The binder covered a mixed surface on a hydrolase from Alphaproteobacteria, made up of parts of several helices, a stretch of strand and a connecting loop, where hydrophobic side chains lay among charged and polar ones. The structures described here were computed, and every change in binding was a prediction rather than a measurement.

Target sequence: MLLIFDCDGVLVDSEALACEIDAQILTGIGLPYSAQDIARKFVGVSFKDMVARLEAEHDCTLPADLGAQLDTALFAKFETDLKPIEGVREAILSLPWPRCVASSSTPDRIALSLRITGLLDLFDHVFSATQVARGKPAPDLFLHAAEQMSANPQDCVVIEDSAAGVQGALAAGMRVIGFVGGAHCGPEHAEKLRQAGARIIIERMADLKSAVQGMVRP

Starting minibinder, 70 residues: MTIEEKQVDLLRRLIGAKSLAEAKRLVRRFARENYGLDLSAELARLKTKADVQRLYRRTVRAENERRAAQ

Modelled complex:
Amino acid sequence: MLLIFDCDGVLVDSEALACEIDAQILTGIGLPYSAQDIARKFVGVSFKDMVARLEAEHDCTLPADLGAQLDTALFAKFETDLKPIEGVREAILSLPWPRCVASSSTPDRIALSLRITGLLDLFDHVFSATQVARGKPAPDLFLHAAEQMSANPQDCVVIEDSAAGVQGALAAGMRVIGFVGGAHCGPEHAEKLRQAGARIIIERMADLKSAVQGMVRP
Amino acid sequence: MTIEEKQVDLLRRLIGAKSLAEAKRLVRRFARENYGLDLSAELARLKTKADVQRLYRRTVRAENERRAAQ
């Protein structure tokens, strides 16, 4: 069995911070979006598509370096405010199976966030969507991780907090545990993951071991 | 840069490496420059970038443990 962990919202409690930073930077360039507006309008939207929508809606041209500004502000925010998901280190150490990270984020963001939260020493292998042709909800990232770890997809369990990630895991022929304990998860988040196909959903990393054990095939 | 910062920097470059040969070169150079280790023989046996990343992570942990014991 191989355990495949998403990073943002599963290992590190980063998603609410990302929405706050997006709102802050856009407001500072004259587009007054709240973090709630960002979460409502742009969650699941690529950076390129967000820029296109903003330029069309406001009849403007956004700074060419907007992506760099967002990354710079986010990484500075991570240094001061990023926390590991509560109980995640203890949960991982309680599990006897091999594990890896599979994240939609860039290598820079993954490496920084795992360093800041003290989780990097738990992982020999980290995979980024930048290594594959299609990101979540396509199965490419998860299939890449399984291949590199010499695991059959049927023997993989993915831990994910997003509908796209749940869909990607299922498209890869893997089992998935939905996690909804991140700060960005509102009361409807568990239902979003169920609608994406997650049958097992946990709210606390303390429940991870029991959930994985329930998926072990005799 | 501290050794910890160099370790994290190399990990992100390994994730981004475009070829097995590039990944091997990065790790070989890092180990020689920062630990005085010649990993050429170990690296020659490795067939995937994932194996190179694993060797790197294990080497870092072993060296951190050795330093902590001194």

Two binder helices formed the interface. From helix 1, Val8, Leu11, Arg12 and Ile15 lay across a target patch that included Pro107, Asp108, Ala111, Leu120 and Val126. From helix 4, Ala50, Gln53, Arg54, Arg57, Arg58 and Arg61 faced the region around the target's Asp124 and His125. Each round was compared with the baseline, the best design up to that point, beginning with this one.

## Round 1: position 50

Lysine in place of the binder's Ala50 was predicted to be strongly deleterious. The alanine had rested against target Gln148, with its backbone hydrogen-bonded to target His125. The lysine variant could not be placed reliably on the target, so its contacts were unknown, but a long, charged side chain may have been hard to fit where a methyl group had sat.

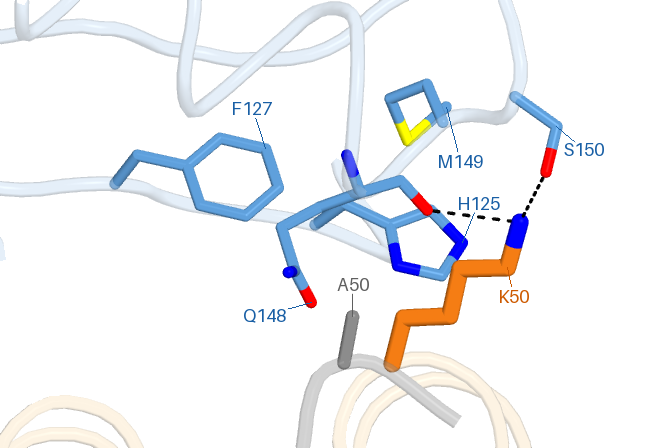
Lysine in place of Ala50 near target His125 and Gln148, with the old side chain gray, the new one orange and the target's residues blue. Only one of the repeated predictions is pictured each time, with dashes for its possible hydrogen bonds; the text counts only contacts that most of the models share.

## Round 2: position 61

Proline in place of Arg61, on helix 4, was predicted to have a large deleterious effect. The arginine had formed a salt bridge with target Asp124, and the variant had no dependable binding arrangement. Proline both removes the charge and tends to disrupt a helix, so either effect could have contributed.

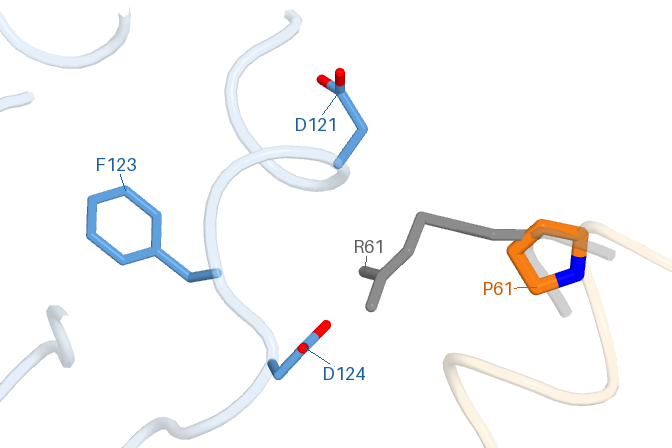
Proline in place of Arg61, beside target Asp121, Phe123 and Asp124.

## Round 3: position 61

With alanine in place of Arg61, the prediction was strongly deleterious too. The side chain could no longer pair with target Asp124, and the modelled complex was again uncertain. Because alanine suits helices well, the likelier cause shared with proline was the loss of arginine itself. The starting design remained the baseline.

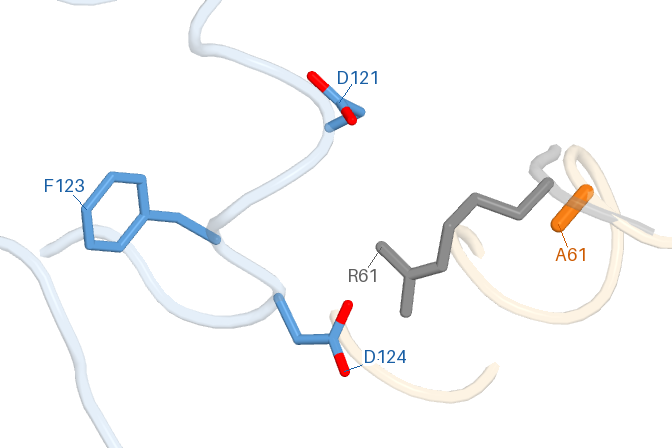
Alanine in place of Arg61, with target Asp121, Phe123 and Asp124.

## Round 4: position 57

Methionine in place of Arg57, on helix 4, was predicted to be strongly beneficial. The arginine had lain against target Leu120 and Asp124 and donated a hydrogen bond to the Leu120 backbone. Methionine gave up that bond but stayed in contact with both residues, while binder Arg58 also settled against Asp124.

A flexible, nonpolar side chain probably suited the target's leucine better than a charged group, which is costly to withdraw from water. This variant became the baseline.

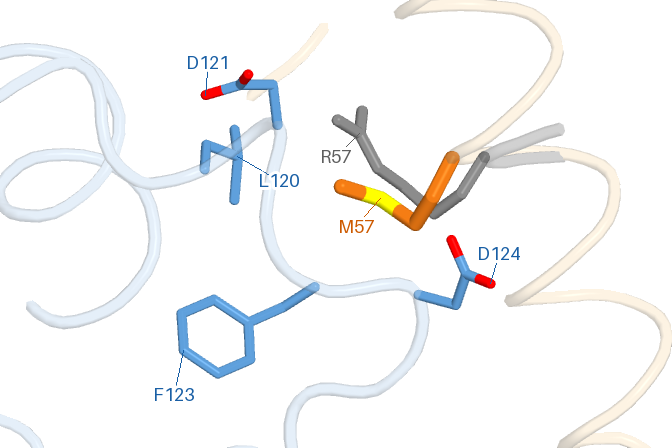
Methionine in place of Arg57, near target Leu120 and Asp124.

## Round 5: positions 15 and 57

Leucine in place of Ile15, together with valine in place of Met57, was predicted to be highly deleterious. In the baseline, Ile15 had met target Pro107 and Gln131, and Met57 had met target Leu120 and Asp124. No trustworthy complex emerged for the variant. Both mutations preserved hydrophobicity while altering shape, which suggested that fit mattered, though their effects could not be separated.

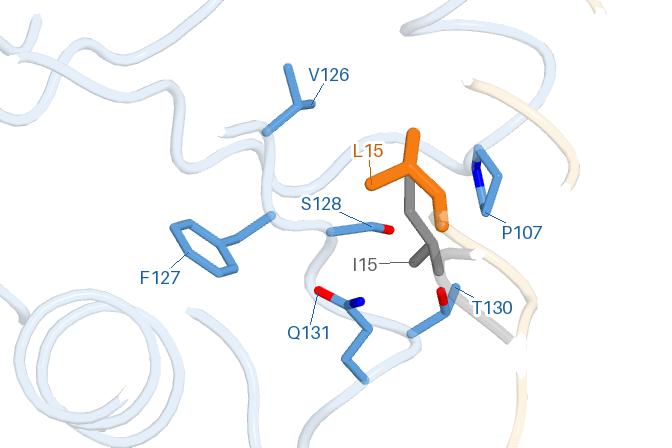
Leucine in place of Ile15, among target Pro107, Val126 and Gln131.

## Round 6: positions 12 and 61

For histidine in place of both Arg12 and Arg61, the predicted effect was strongly deleterious. Arg12 had made a salt bridge with target Asp108, while Arg61 had made one with target Asp124 and hydrogen-bonded to the target's backbone at Asp121. The variant's placement was too uncertain to assign contacts. Histidine, shorter and mostly uncharged, was unlikely to reproduce those interactions, but neither mutation could be blamed individually.

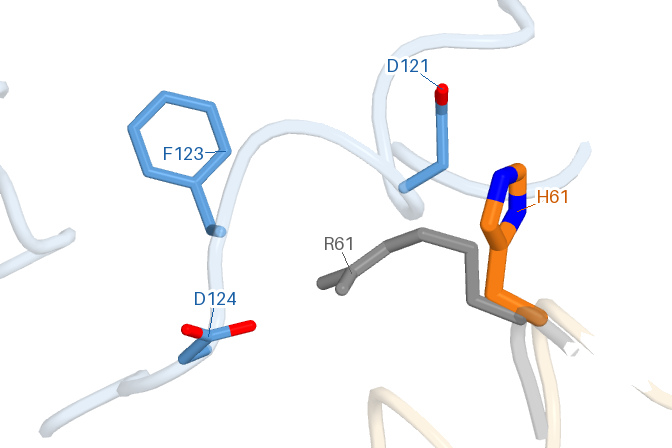
Histidine in place of Arg61, next to target Asp121, Phe123 and Asp124.

## Round 7: position 8

Alanine in place of Val8, on helix 1, was predicted to be beneficial by a large margin. Like valine, alanine touched target Ala111 and Arg115. Elsewhere, binder Glu5 gained contact with target Arg115 and binder Gln53 with target His125. Binder Leu11 exchanged target Ala111 for Val126, and binder Arg58 lost its close packing with target Asp124.

The smaller side chain may have let the helix settle more comfortably, and alanine also favors helical structure more than valine does. Ala8 joined Met57 in the baseline.

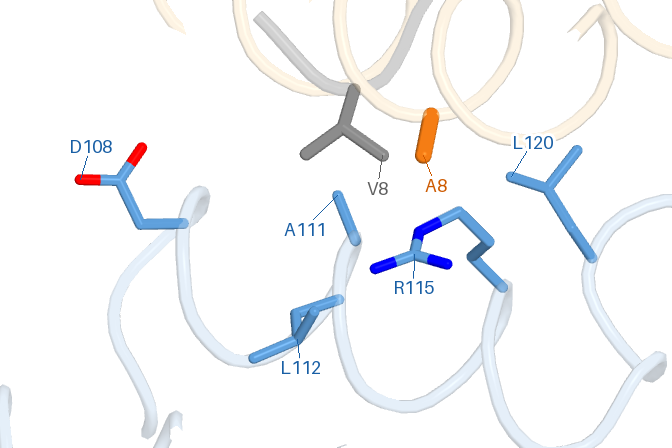
Alanine in place of Val8, near target Ala111, Arg115 and Leu120.

## Round 8: position 7

Glutamate in place of Gln7, on helix 1, was predicted to be deleterious. The glutamine had only grazed target Leu120, and glutamate made no lasting contact. Farther away, binder Arg61 lost a hydrogen bond to the backbone of target Phe123. The local contacts offered little explanation for the result.

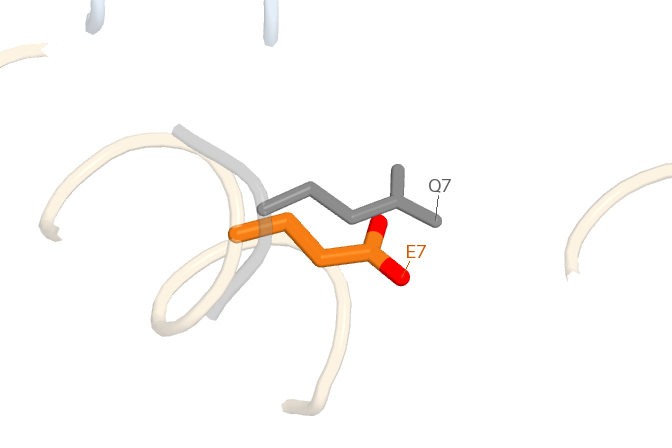
Glutamate in place of Gln7, with no target residue close enough to be drawn.

## Round 9: position 15

Alanine in place of Ile15 gave a strongly deleterious prediction. The isoleucine had nestled among target Pro107, Val126 and Gln131, with a hydrogen bond from its backbone to Gln131. The alanine variant lacked a reliable bound structure, plausibly because a methyl group filled too little of this space and offered nothing in exchange.

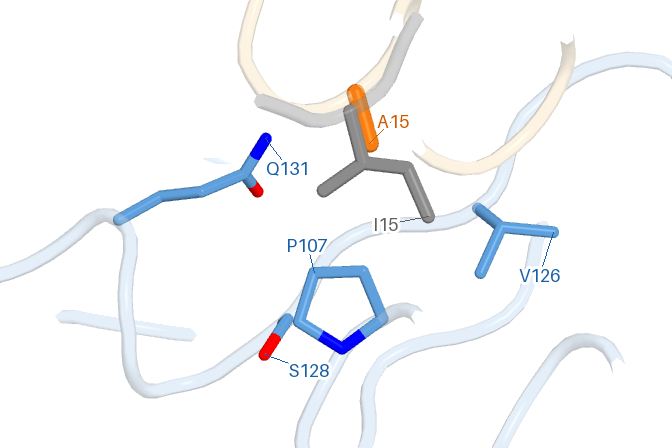
Alanine in place of Ile15, with target Pro107, Val126 and Gln131.

## Round 10: position 15

Threonine in place of Ile15 was likewise predicted to be highly deleterious. It still touched target Pro107 and Gln131, but lost the Val126 contact and the backbone hydrogen bond to Gln131. Binder Gln53 also lost its bond to the target's Val126 backbone. Threonine branches as isoleucine does, but it is shorter and more polar, so branching alone appeared insufficient.

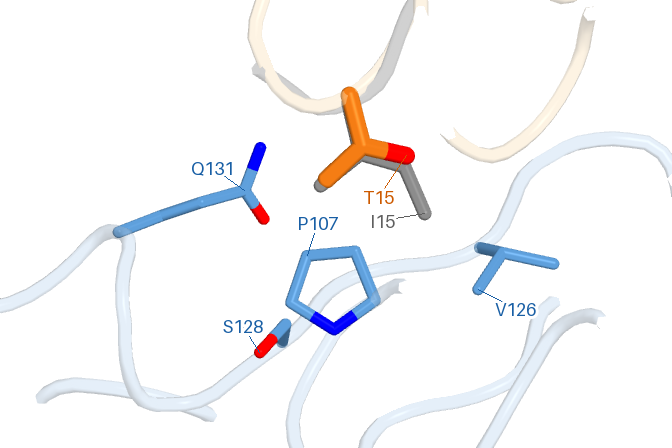
Threonine in place of Ile15, beside target Pro107, Val126 and Gln131.

## Round 11: positions 12 and 16

Alanine in place of Arg12, combined with serine in place of Gly16, was predicted to be beneficial. Ala12 stayed against target Pro107 and Asp108 without the former salt bridge, and Ser16 brushed Pro107, where glycine had made no steady contact. Binder Asp9 came near the like-charged target Asp108, binder Leu11 lost target Val126, and binder Met57 and Arg61 lost their interactions with target Phe123.

These contacts did not explain the gain. Both new residues favor a helix more than those they replaced, which may have helped, but neither was tested alone. Both were carried into the baseline.

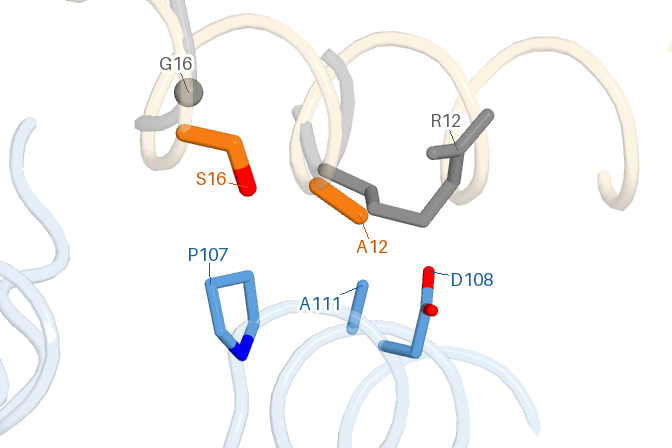
Alanine in place of Arg12 and serine in place of Gly16, near target Pro107, Asp108 and Ala111.

## Round 12: positions 15 and 54

Serine in place of Ile15, with threonine in place of Arg54, was predicted to be roughly neutral. Serine traded isoleucine's nonpolar contacts for hydrogen bonds to target Gln131 and the Val126 backbone, keeping its own backbone bond to Gln131. Thr54 hydrogen-bonded to target His125, whereas arginine had leaned on Asp124 and His125.

Binder Ala8 and Leu11 gained contacts with target Leu120 and Val126 respectively, while binder Gln53 lost its hydrogen bond and Arg58 its salt bridge. The new polar bonds may have offset the lost packing, although the pairing hid each mutation's share. The baseline was kept.

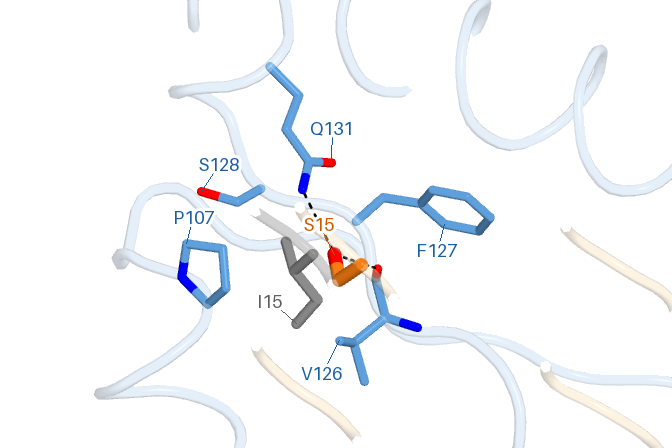
Serine in place of Ile15, among target Pro107, Val126 and Gln131.

## Round 13: positions 15 and 57

Methionine in place of Ile15 and valine in place of Met57 were together predicted to be strongly deleterious. Met15 reached target Pro107, Ile110 and Val126 and kept the backbone bond to Gln131, but no longer rested against that residue. Val57 touched target Asp124 and lost Leu120. Valine had also been present in round 5, making its short reach a reasonable suspect, but position 15 had changed both times.

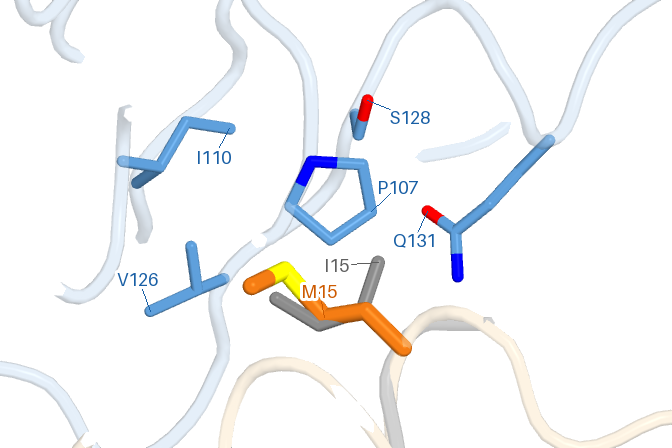
Methionine in place of Ile15, with target Pro107, Ile110, Val126 and Gln131.

## Round 14: position 58

The prediction for glutamate in place of Arg58, on helix 4, was about neutral. A salt bridge with target Asp124 gave way to neighboring negative charges. That reversal might have been expected to hurt, so the bridge probably contributed little, perhaps because water screened the charges. Arg58 stayed in the baseline.

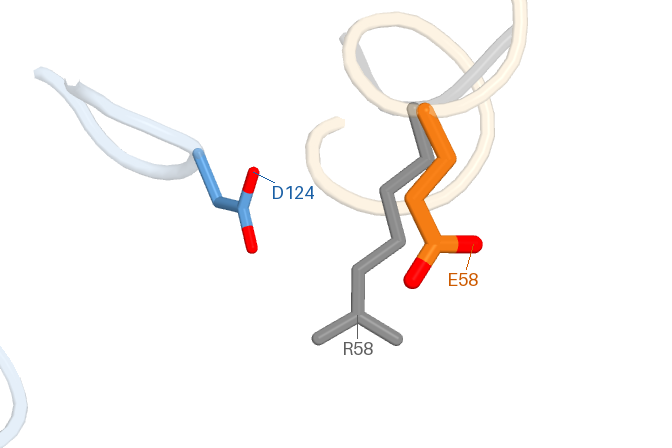
Glutamate in place of Arg58, beside target Asp124.

## Round 15: position 61

Alanine in place of Arg61, this time in the baseline from round 11, was predicted to be deleterious. Arginine had touched target Asp121, hydrogen-bonded to its backbone and paired with target Asp124. Alanine made no persistent contact, and new packing by binder Leu11 and Arg58 apparently did not compensate. The penalty was smaller than in round 3, possibly because the rest of the interface now provided more support.

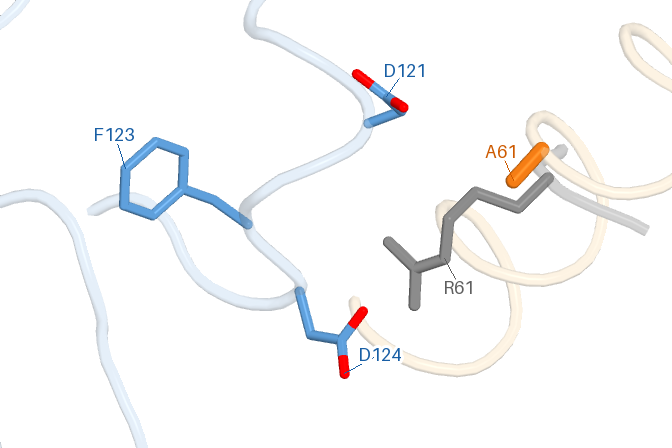
Alanine in place of Arg61, near target Asp121, Phe123 and Asp124.

## Round 16: position 12

Tyrosine in place of Ala12 was predicted to have a deleterious effect. Both side chains contacted target Pro107 and Asp108. Binder Leu11 and Arg61 gained interactions and binder Asp9 no longer sat near target Asp108, while binder Arg54 lost contact with target Asp124. These shifts did not account for the outcome, though the bulky ring may have fitted less easily than alanine.

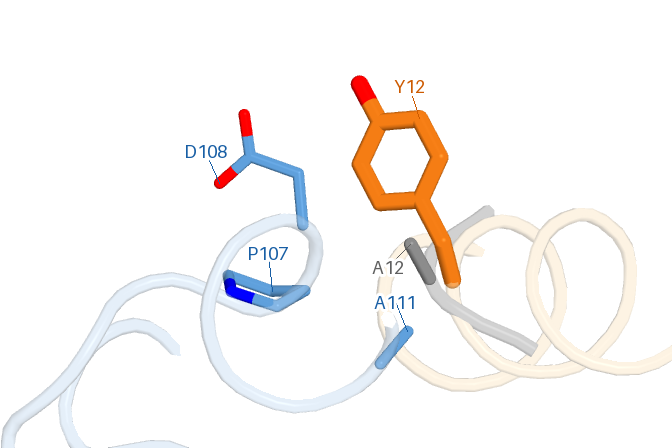
Tyrosine in place of Ala12, next to target Pro107, Asp108 and Ala111.

## Round 17: position 58

Aspartate in place of Arg58 was predicted to be essentially neutral. The salt bridge with target Asp124 again became a pairing of like charges. Binder Leu11 gained contact with target Ala111 and Val126, while binder Gln53 lost its bond to the Val126 backbone. As with glutamate, charge at this position seemed to matter little, and the baseline stood.

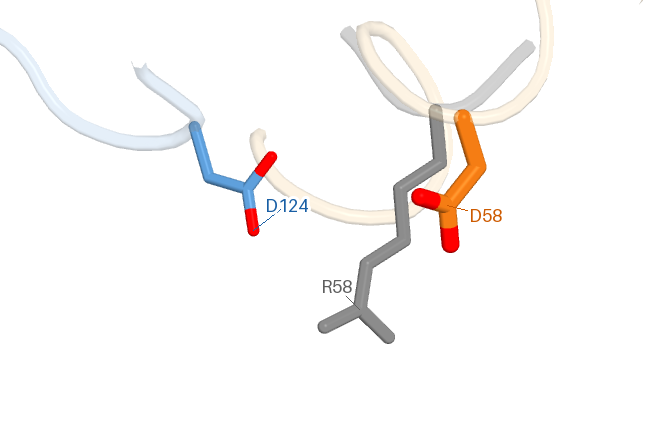
Aspartate in place of Arg58, beside target Asp124.

## What the predictions favored

The best design overall was the baseline set in round 11, with alanine in place of both Val8 and Arg12, serine in place of Gly16 and methionine in place of Arg57. It was predicted to bind far better than the start, and its interface was modelled with confidence.

Final sequence: MTIEEKQADLLARLISAKSLAEAKRLVRRFARENYGLDLSAELARLKTKADVQRLYMRTVRAENERRAAQ

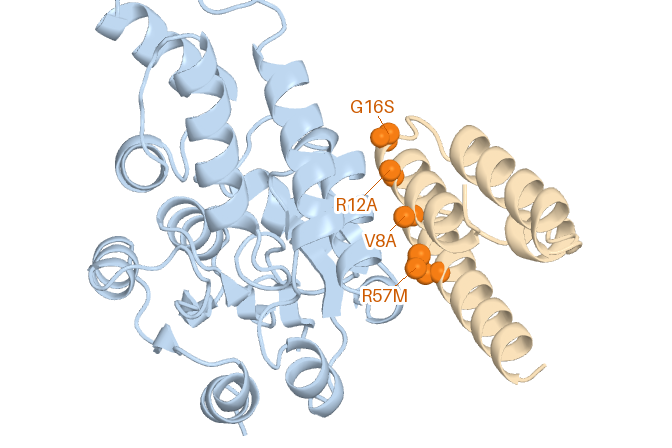
The whole final complex, with the target pale blue, the binder pale orange and the side chains that differ from the start shown as orange spheres.

On binder helix 1, the predictions favored small residues beside larger hydrophobic ones. Alanine suited position 8, against target Ala111 and Arg115, and in combination with Ser16 it suited position 12, against target Pro107 and Asp108. Leu11, never varied, covered target Leu120, while Ile15 filled the space among target Pro107, Val126 and Gln131. The only tolerated replacement for Ile15 was a hydrogen-bonding serine, accompanied by Thr54.

On binder helix 4, they favored a long, nonpolar methionine at position 57 against target Leu120, and arginine at 61 to engage target Asp121 and Asp124. Binder Ala50 and Gln53 supplied hydrogen bonds to the target's strand, and position 58 accepted either charge. The predictions argued against lysine at binder position 50, glutamate at 7, tyrosine at 12, alanine or threonine at 15, leucine or methionine at 15 paired with valine at 57, and the removal of Arg61.